The target is a NUDIX domain-containing protein from Streptomyces, and the sequence shown may be a single domain of it. The binding site spans several strands, their adjoining loops and parts of nearby helices, including a stretch near the C-terminus.

Target sequence: MSRAVTSLLRRHRRQLRPDEPRWHPRATGSLALWQLDGDIALVLPTYNQRGWYLPGGALEQDEDPERALSRELLEETGLRRQPLRLLVIESVRADPARGKPAGENYIWQVEPPTRQEWDNIRLPPQELKDKRLVPPSDLGQFVRPALERRIRTALKAQATNTTLYLPPSH

Starting binder, a 66-residue miniprotein: EYYVLDPNNPDFFETVEEQLDDNRDGPDGDAVRRAFRRFARVLERRGGPEDREVARILLRIVAERQ

The two are predicted to dock like this:
């Protein structure tokens, strides 16, 4: 993708209110608990230093979290998936020091890929540089504590066939 | 700490009201309201008459606390 096209897309995504980070839509994300043989699918963003994360991403303006999940999975992996069930709703506090408005995370149960589908995923290299299946016991080695908490809450919701709410914290 | 969102739990609406009230005037109020509005929409999509009634009540509770 040319530098000019990338700059144009970046400008359009940011023109609405780039200097008002407290309620910027990027604080709200839709994420997949996506498993194969019990291992959890993680992706590694090319330019982000947060480390390994769940597949998915931020909602666009006026977008439902369900549509955002399907759109991001298609963009990131090429696979068409619909969310099967909502596992976690998390309310996230604003972080003015980092320019992040208050928002939500939604974590969805998603139909697993086959081994062949997983192996054949071609990641968009401008956004993602790696993918990995991680056993739940190893999560703490790969993900930050906040994400580990979200994932473990989602696993509990899945195991108990419920939806769990994580209220705002510190 | 987390809460189970189960409309068949007798404490469900009390839990929702407490979370909305605790955050009403704070920086998190909009996020909490959106989360519960979203859960109501999930219930509507499941489509049972009990789910729709719970969703209607939940949306009213959220609207009263704006």
């Amino acid at each position: 993708m040319s530098r000019a096209v990338t700059s144009l897309l970046r400008r359009h995504r940011r023109q609405l209110r780039p200097d008002e980070p407290r309620w910027h839509p990027r604080a709200t994300g839709s994420l997949a608990l996506w498993q194969l043989d019990g291992d959890i699918a993680l992706v590694l963003p090319t330019y982000n230093q947060r480390g390994w994360y769940l597949p998915g991403g931020a909602l666009e303006q006026d977008e439902d979290p369900e549509r955002a999940l399907s759109r991001e999975l298609l963009e990131e992996t090429g696979l068409r998936r619909q969310p099967l069930r909502l596992l976690v709703i998390e309310s996230v506090r604003a972080d003015p020091a980092r320019g992040k408005p208050a928002g939500e995370n939604y974590i969805w149960q998603v139909e697993p890929p086959t081994r062949q589908e997983w192996d054949n995923i071609r990641l968009p290299p401008q956004e993602l540089k790696d993918k990995r299946l991680v056993p739940p016991s190893d999560l703490g080695q790969f993900v930050r504590p906040a994400l580990e908490r979200r994932i473990r809450t989602a696993l509990k919701a899945q195991a108990t066939n419920t939806t769990l709410y994580l209220p705002p914290s510190h | 700490e987390y809460y189970v969102l189960d409309p068949n739990n007798p404490d469900f609406f009390e839990t929702v009201e407490e979370q909305l009230d605790d955050n009403r005037d704070g920086p998190d109020g909009d996020a909490v309201r959106r989360a519960f509005r979203r859960f109501a929409r999930v219930l509507e999509r499941r489509g049972g008459p009990e789910d729709r009634e719970v969703a209607r009540i939940l949306l009213r509770i959220v609207a009263e606390r704006q």

None of these binders has been made or assayed, and all structures and outcomes are computed. In the starting complex, the binder's N-terminal segment runs along target residues 162 to 167, while its second helix extends from target Arg93 past Glu104 to the acidic pair Asp64 and Glu66. Each trial is made from and compared with the baseline, the best design up to that point.

The first trial, Leu58Val, shortens a side chain in the binder's third helix that has no sustained contact with the target. Taken alone, this variant is predicted to bind more tightly than the starting design. Val58 also stays off the target, but binder Val42 now packs against target Trp108, so the effect may be indirect, through the way the helices settle together. The mutation enters the baseline.

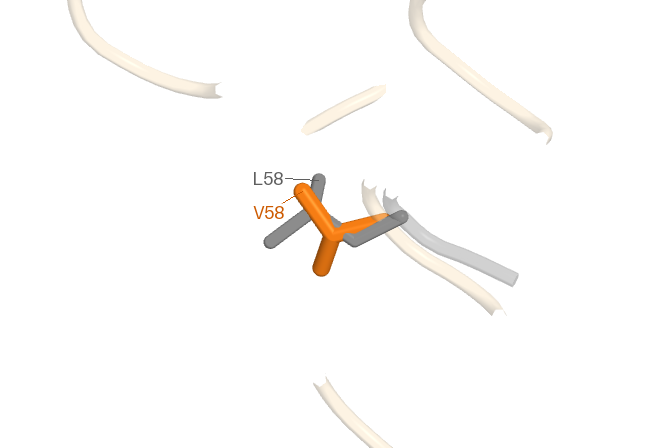
Leu58Val, with the old side chain in gray and the new one in orange; target residues, blue in these close-ups, are too distant to appear here. Throughout, dashed lines are the polar contacts of just the one model drawn; the text goes by what most predictions agree on, which may be fewer bonds.

Gln19Glu places a charge in the first helix, where the binder's glutamine rests against target Tyr165. Our model suggests that the mutation hinders recognition of the target. Glu19 only grazes target Tyr165 and Pro167, and a carboxylate is probably less suited than a neutral amide to this largely nonpolar surface. Gln19 is retained.

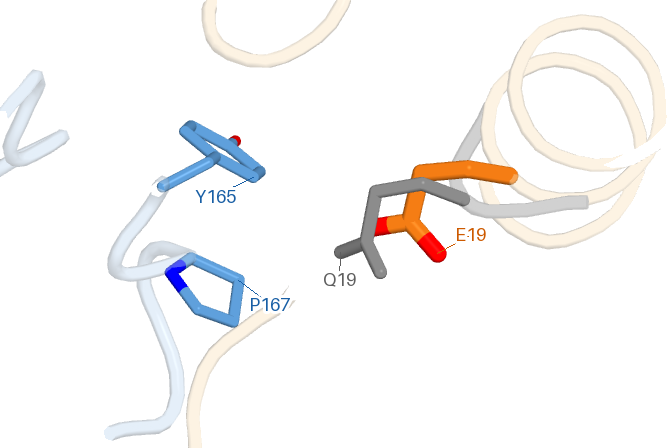
Gln19Glu beside target Tyr165 and Pro167.

Asp6Ser alters a binder loop residue that just brushes target Thr162. After this mutation, the binder is expected to bind much more loosely. Ser6 makes no lasting target contact, and its neighbor Leu5 stops packing on target Thr163. The aspartate may help shape the loop that positions Leu5, and it stays in the baseline.

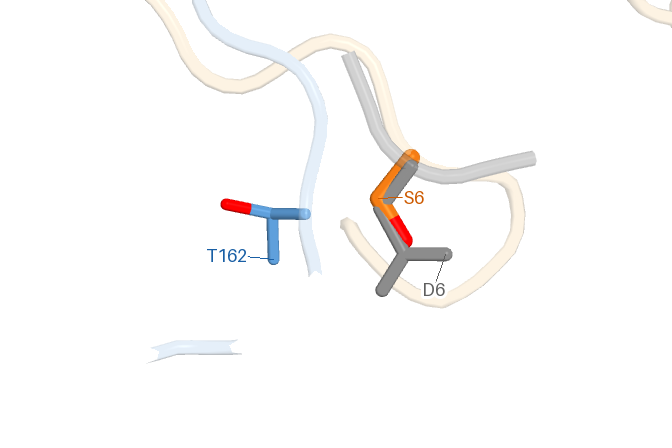
Asp6Ser near target Thr162.

Ala35Val+Phe36Glu+Arg45Lys+Arg46Val changes the second helix. Ala35 lies lightly against target Ile89, Ser91, Glu104 and Tyr165, and Phe36 packs on Tyr165. Arg45 forms salt bridges with target Asp64 and Glu66, and Arg46 hydrogen-bonds to the backbone of target Leu84. This variant is predicted to bind far less tightly than the baseline. It has no reliably modelled position on the target, so its contacts cannot be read. Replacing an aromatic contact with a charge is one plausible cost, but no single mutation can be blamed, and the set is discarded.

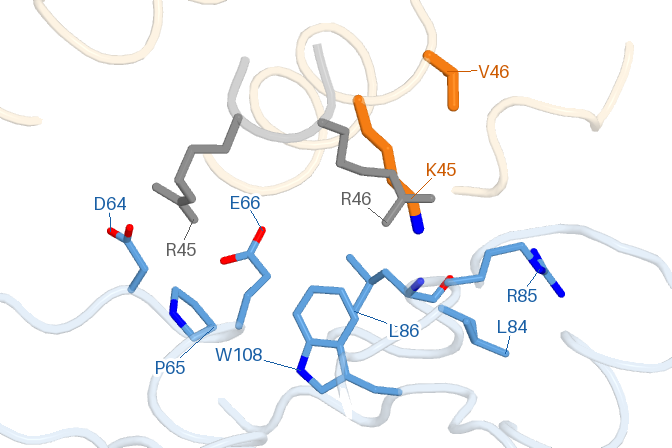
Arg45Lys and Arg46Val, with the variant overlaid on the earlier design's pose, near target Asp64, Glu66, Leu84 and Trp108.

Arg45Tyr replaces only the binder arginine that pairs with target Asp64 and Glu66. Our model suggests that the mutation has little effect on recognition. Tyr45 loses both salt bridges and makes only glancing contact with target Glu66. These ion pairs therefore seem to contribute little, as is common where water competes for charged groups. With no gain, the baseline keeps Arg45.

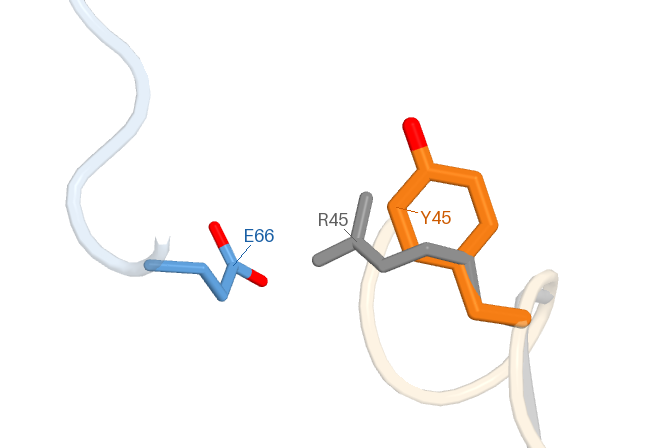
Arg45Tyr near target Glu66, with the old binder overlaid on the new pose.

Leu5Met affects a binder residue that pairs backbone to backbone with target Thr163 and packs on Thr163 and Tyr165. After Leu5Met, the predicted binding is much weaker. Met5 preserves all of these interactions, while binder Arg34 comes up against the like-charged target Arg26. That repulsion, or a poorer fit of the flexible methionine, may contribute, but the contacts do not clearly explain so large an effect. Leu5 is kept.

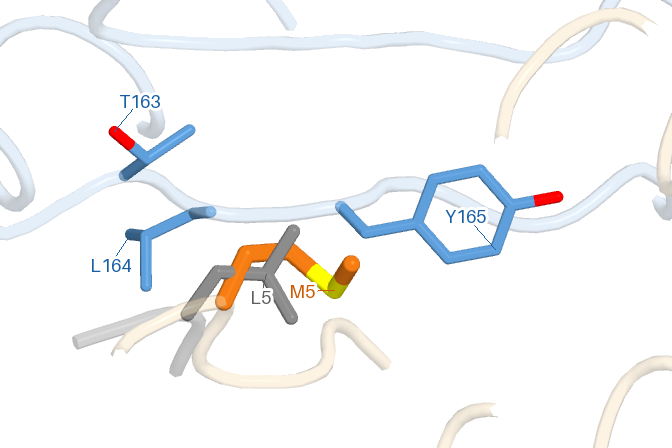
Leu5Met alongside target Thr163, Leu164 and Tyr165.

Tyr2Asp exchanges a ring for a short acid near the binder's N-terminus, where the tyrosine hydrogen-bonds to target Lys156 and packs on Lys156 and Leu164. Taken alone, the variant is expected to bind far less tightly than the baseline. Asp2 forms a salt bridge with target Lys156 and still touches Leu164, but the binder shifts on the target. An ion pair apparently cannot replace the broad surface of the ring, and the mutation is dropped.

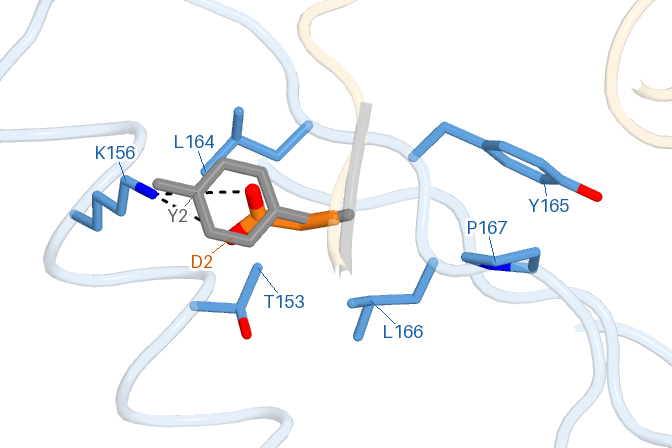
Tyr2Asp with target Lys156, Leu164 and Leu166.

Tyr2Phe removes only the hydroxyl from the same binder residue, the group able to hydrogen-bond to target Lys156. Our model suggests that this impairs recognition. Phe2 still packs on target Lys156 and Leu164, but the hydrogen bond is gone, which implies that the hydroxyl adds something beyond the ring. Tyr2 remains.

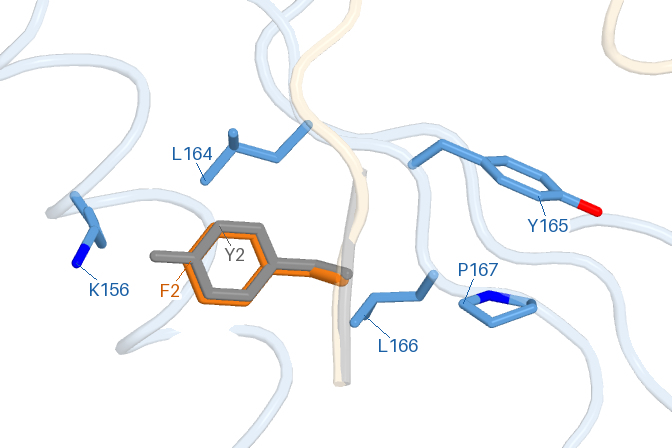
Tyr2Phe against target Lys156 and Leu164.

Asp6Asn neutralizes the binder aspartate at the edge of target Thr162 while preserving its shape. After this mutation, the binder is predicted to bind more loosely. Asn6 packs on target Thr162 and binder Arg34 gains contact with target Trp23, so lost contacts do not account for the result. Since serine fares worse still, both the charge and the shape of aspartate may matter to the loop. The baseline is unchanged.

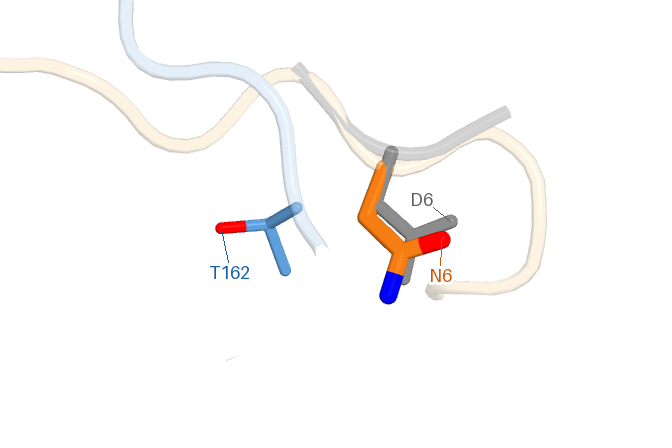
Asp6Asn next to target Thr162.

Asp28Arg reverses a charge at the start of the second helix, where the aspartate forms a salt bridge with target Arg93 and packs on Arg93 and Pro168. The variant is expected to bind much less tightly than the baseline. No dependable complex is predicted. A long, positive side chain would plausibly both repel target Arg93 and crowd this corner of the site, and Asp28 is retained.

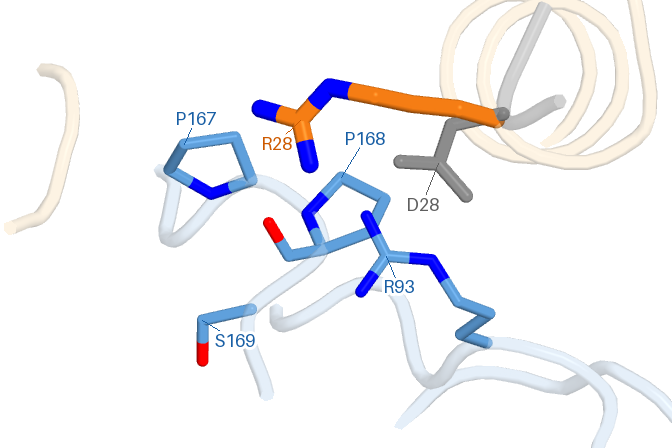
Asp28Arg, with the variant overlaid on the earlier design's pose, near target Arg93, Pro167 and Pro168.

Tyr2Ile substitutes a branched aliphatic side chain for the binder ring that lies on target Lys156 and Leu164. Our model suggests that it weakens recognition. Ile2 packs on target Thr153, Leu164 and Leu166 but no longer engages Lys156. Together with the aspartate and phenylalanine variants, this suggests that nonpolar bulk does part of the job and that tyrosine also supplies a useful polar tip. The mutation is not adopted.

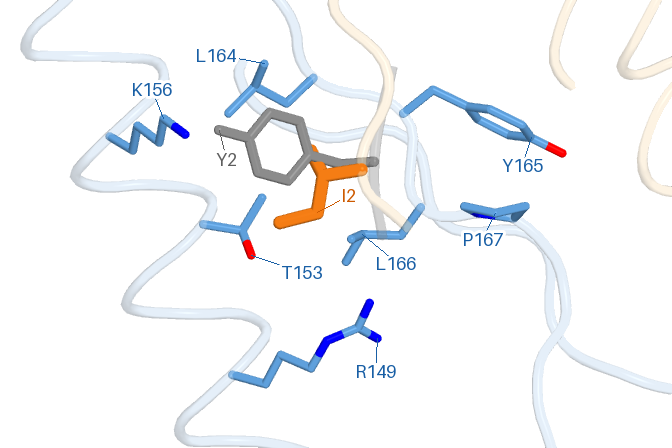
Tyr2Ile among target Thr153, Lys156, Leu164 and Leu166.

Ala31Ser adds a hydroxyl to a second-helix residue that, in the baseline, makes only faint contact with target Ser91 and Glu104. After Ala31Ser, the binder is predicted to bind much more tightly. Ser31 packs on target Ala102 and hydrogen-bonds to Glu104 and the backbone of Gly103. Binder Pro27 now packs on target Ala94 and binder Arg38 hydrogen-bonds to target Tyr106, although Asp28 loses its salt bridge with target Arg93. Serine seems small enough to fit while satisfying polar groups that a methyl cannot. It joins Val58 in the baseline.

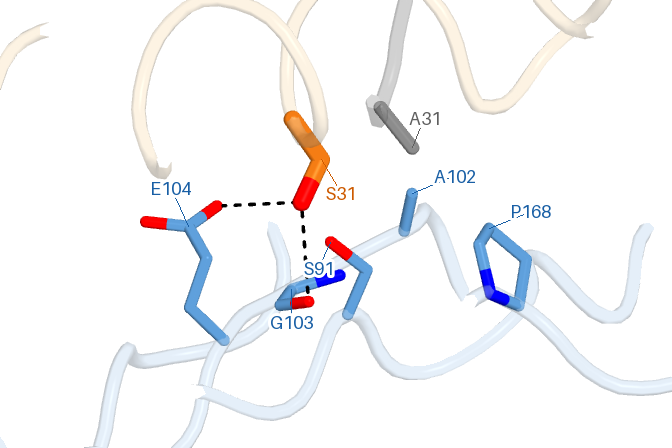
Ala31Ser with target Ser91, Ala102, Gly103 and Glu104.

Arg34Leu removes the charge from a binder residue that packs on target Glu104 and forms a salt bridge with it. Taken alone, this variant is predicted to bind far less tightly than the baseline. Leu34 keeps the packing but not the ion pair. Binder Pro27 and Ser31 lose their packing on target Ala94 and Ala102, respectively, and Asp28 trades a hydrogen bond to the Ala94 backbone for its former salt bridge with target Arg93. Arg34 probably helps seat this end of the helix, and it is kept.

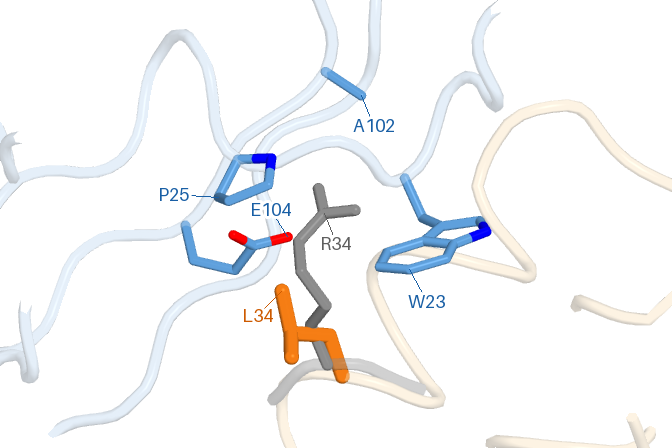
Arg34Leu near target Trp23, Ala102 and Glu104.

Tyr2Trp+Val4Ile+Pro27Lys+Phe36Leu alters binder residues across the interface. Tyr2 contacts target Lys156 and Leu164, Val4 packs on Thr162 and Leu164, Pro27 on Ala94, and Phe36 on Tyr165. Our model suggests that the combination severely hinders recognition. The binder cannot be placed on the target with confidence. Several packing surfaces may be disturbed at once, but the individual effects cannot be separated, and none of the mutations is carried forward.

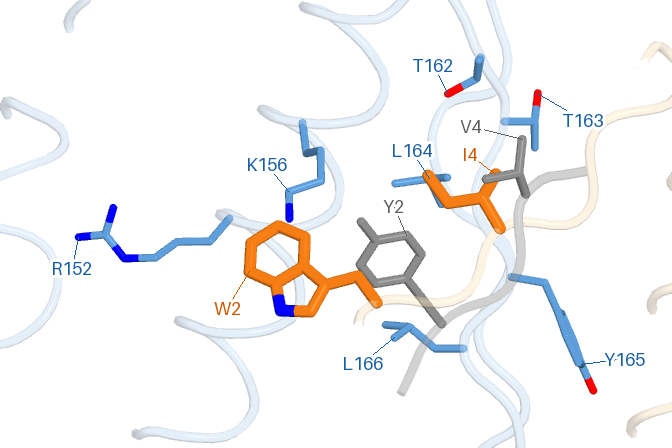
Tyr2Trp and Val4Ile, with the variant overlaid on the earlier design's pose, near target Lys156, Thr162 and Leu164.

Ala35Ser adds a hydroxyl in the middle of the second helix, where alanine lightly touches target Ile89, Ser91, Glu104, Tyr106 and Tyr165. After this mutation, the binder is expected to bind more loosely. Ser35 hydrogen-bonds to target Ser91 and binder Asp28 regains its salt bridge with target Arg93, but Pro27 and Asp28 lose their contacts with target Ala94, and Ser31 its packing on target Ala102. The new bond may come at the cost of displacing the helix from a closer fit. Ala35 stays.

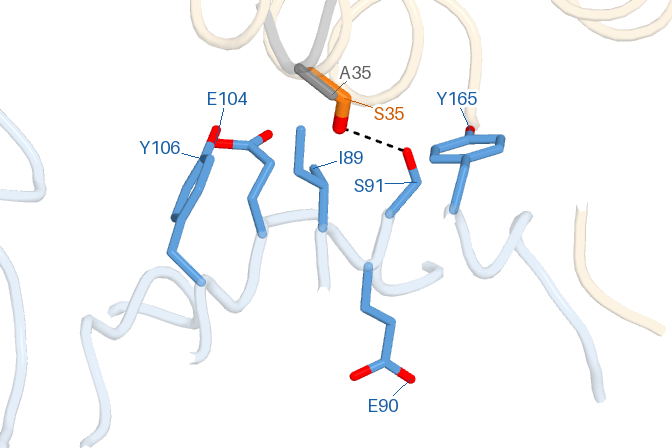
Ala35Ser among target Ile89, Ser91, Glu104, Tyr106 and Tyr165.

Ser31Gly removes the binder side chain that packs on target Ala102 and hydrogen-bonds to Gly103 and Glu104. The variant is predicted to bind less tightly than the baseline. Gly31 only skims target Ser91 and Glu104. The binder's contacts with target Ala94 disappear, as does the packing of Tyr3 on target Tyr165, while the salt bridge from Asp28 to target Arg93 returns. Since alanine also falls short of serine, the hydroxyl probably matters more than small size alone. Ser31 is retained.

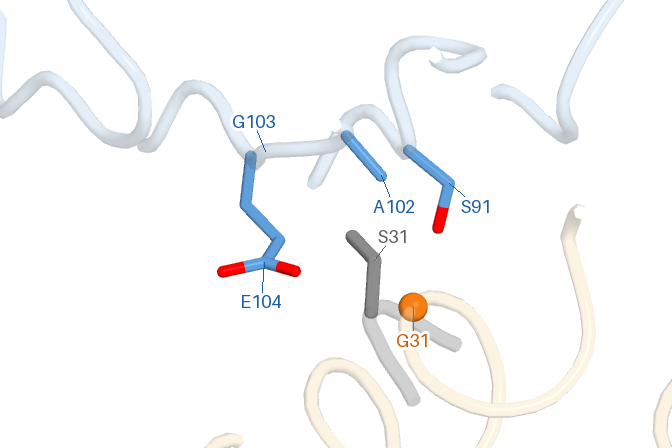
Ser31Gly facing target Ser91, Ala102, Gly103 and Glu104.

Asp28Tyr introduces a ring where the binder's aspartate now packs on target Arg93, Ala102 and Pro168 and hydrogen-bonds to the backbone of Ala94. Our model suggests that it strongly impairs recognition. Tyr28 touches all of these residues but lacks the hydrogen bond. Binder Pro27 and Ser31 lose packing on target Ala94 and Ala102, and Arg38 loses its hydrogen bond to target Tyr106. As the arginine variant also suggests, this position seems to suit a carboxylate better than a bulky side chain. The mutation is rejected.

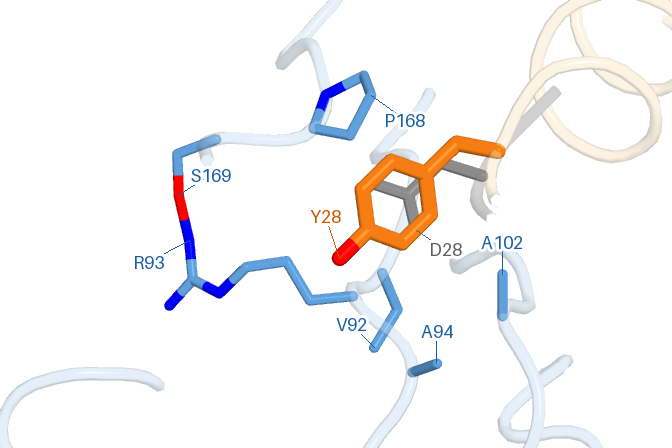
Asp28Tyr with target Arg93, Ala94, Ala102 and Pro168.

Tyr3Phe+Gln19Asn+Asn23Phe+Asp28Glu changes binder residues around the target's C-terminal stretch. Tyr3 pairs with the backbone of target Tyr165 and packs on Tyr165 and Pro167, Gln19 rests on Tyr165, and Asn23 scarcely reaches Pro168. Asp28 packs on target Arg93, Ala102 and Pro168 and bonds to the Ala94 backbone. After these mutations, the binder is expected to bind more tightly. Phe3, Asn19 and Glu28 preserve their predecessors' contacts, while Phe23 packs on target Pro167 and Pro168. Binder Ser31 adds packing on target Glu104, and Arg38 exchanges its bonds to target Glu104 and Tyr106 for salt bridges with Asp64 and Glu66. Aromatic rings pack well against prolines, making Phe23 a plausible contributor, but no variant isolates it. The whole set is adopted.

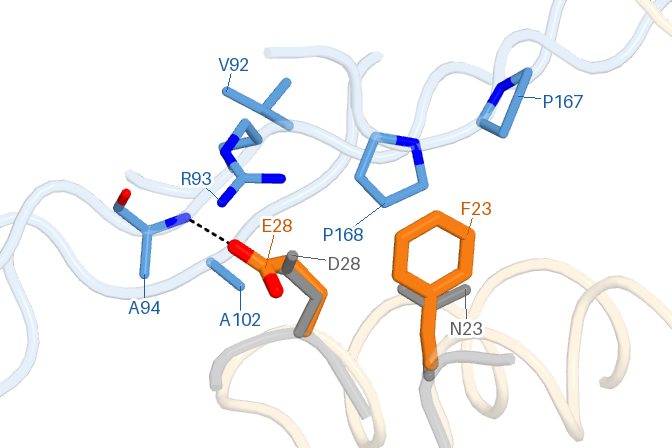
Asp28Glu and Asn23Phe near target Arg93, Ala94, Ala102, Pro167 and Pro168.

The best design overall carries Tyr3Phe+Gln19Asn+Asn23Phe+Asp28Glu+Ala31Ser+Leu58Val. Its interface is modelled with confidence, and it is predicted to bind much more tightly than the starting binder.

Final sequence: EYFVLDPNNPDFFETVEENLDDFRDGPEGDSVRRAFRRFARVLERRGGPEDREVARIVLRIVAERQ

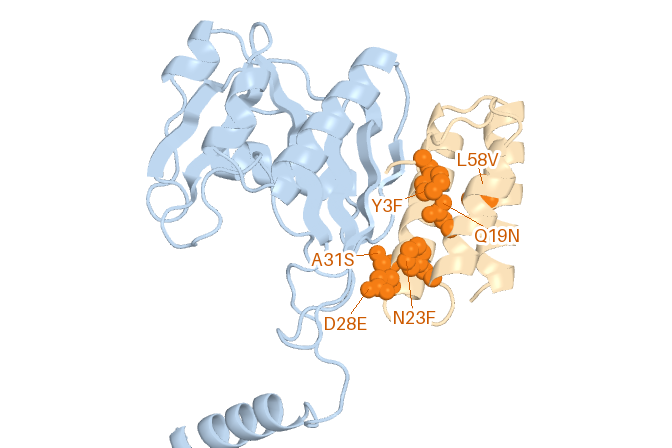
The final complex, with the target in pale blue, the binder in pale orange and the side chains that differ from the start as orange spheres.

The predictions favor a binder that pairs its backbone with target Thr163 and Tyr165 and covers the surrounding surface with nonpolar side chains. Binder position 5 prefers leucine to methionine, and position 6 prefers aspartate despite making little contact. Position 2 prefers tyrosine, although its hydrogen bond to target Lys156 is absent from the final model. Phe3, Val4, Phe23, Phe36 and Phe39 extend the packing, but their individual contributions are untested.

On the second helix, the predictions favor an acid at position 28 near the backbone of target Ala94, serine at 31 to bond with target Gly103 and Glu104, arginine at 34 to pair with Glu104, and alanine at 35. The salt bridges of binder Arg45 appear dispensable. The changes to avoid are an acid at position 2 or 19, arginine or tyrosine at 28, and loss of the hydroxyl at 31 or the charge at 34. A new hydrogen bond or ion pair is not expected to help when it unsettles the fit around it.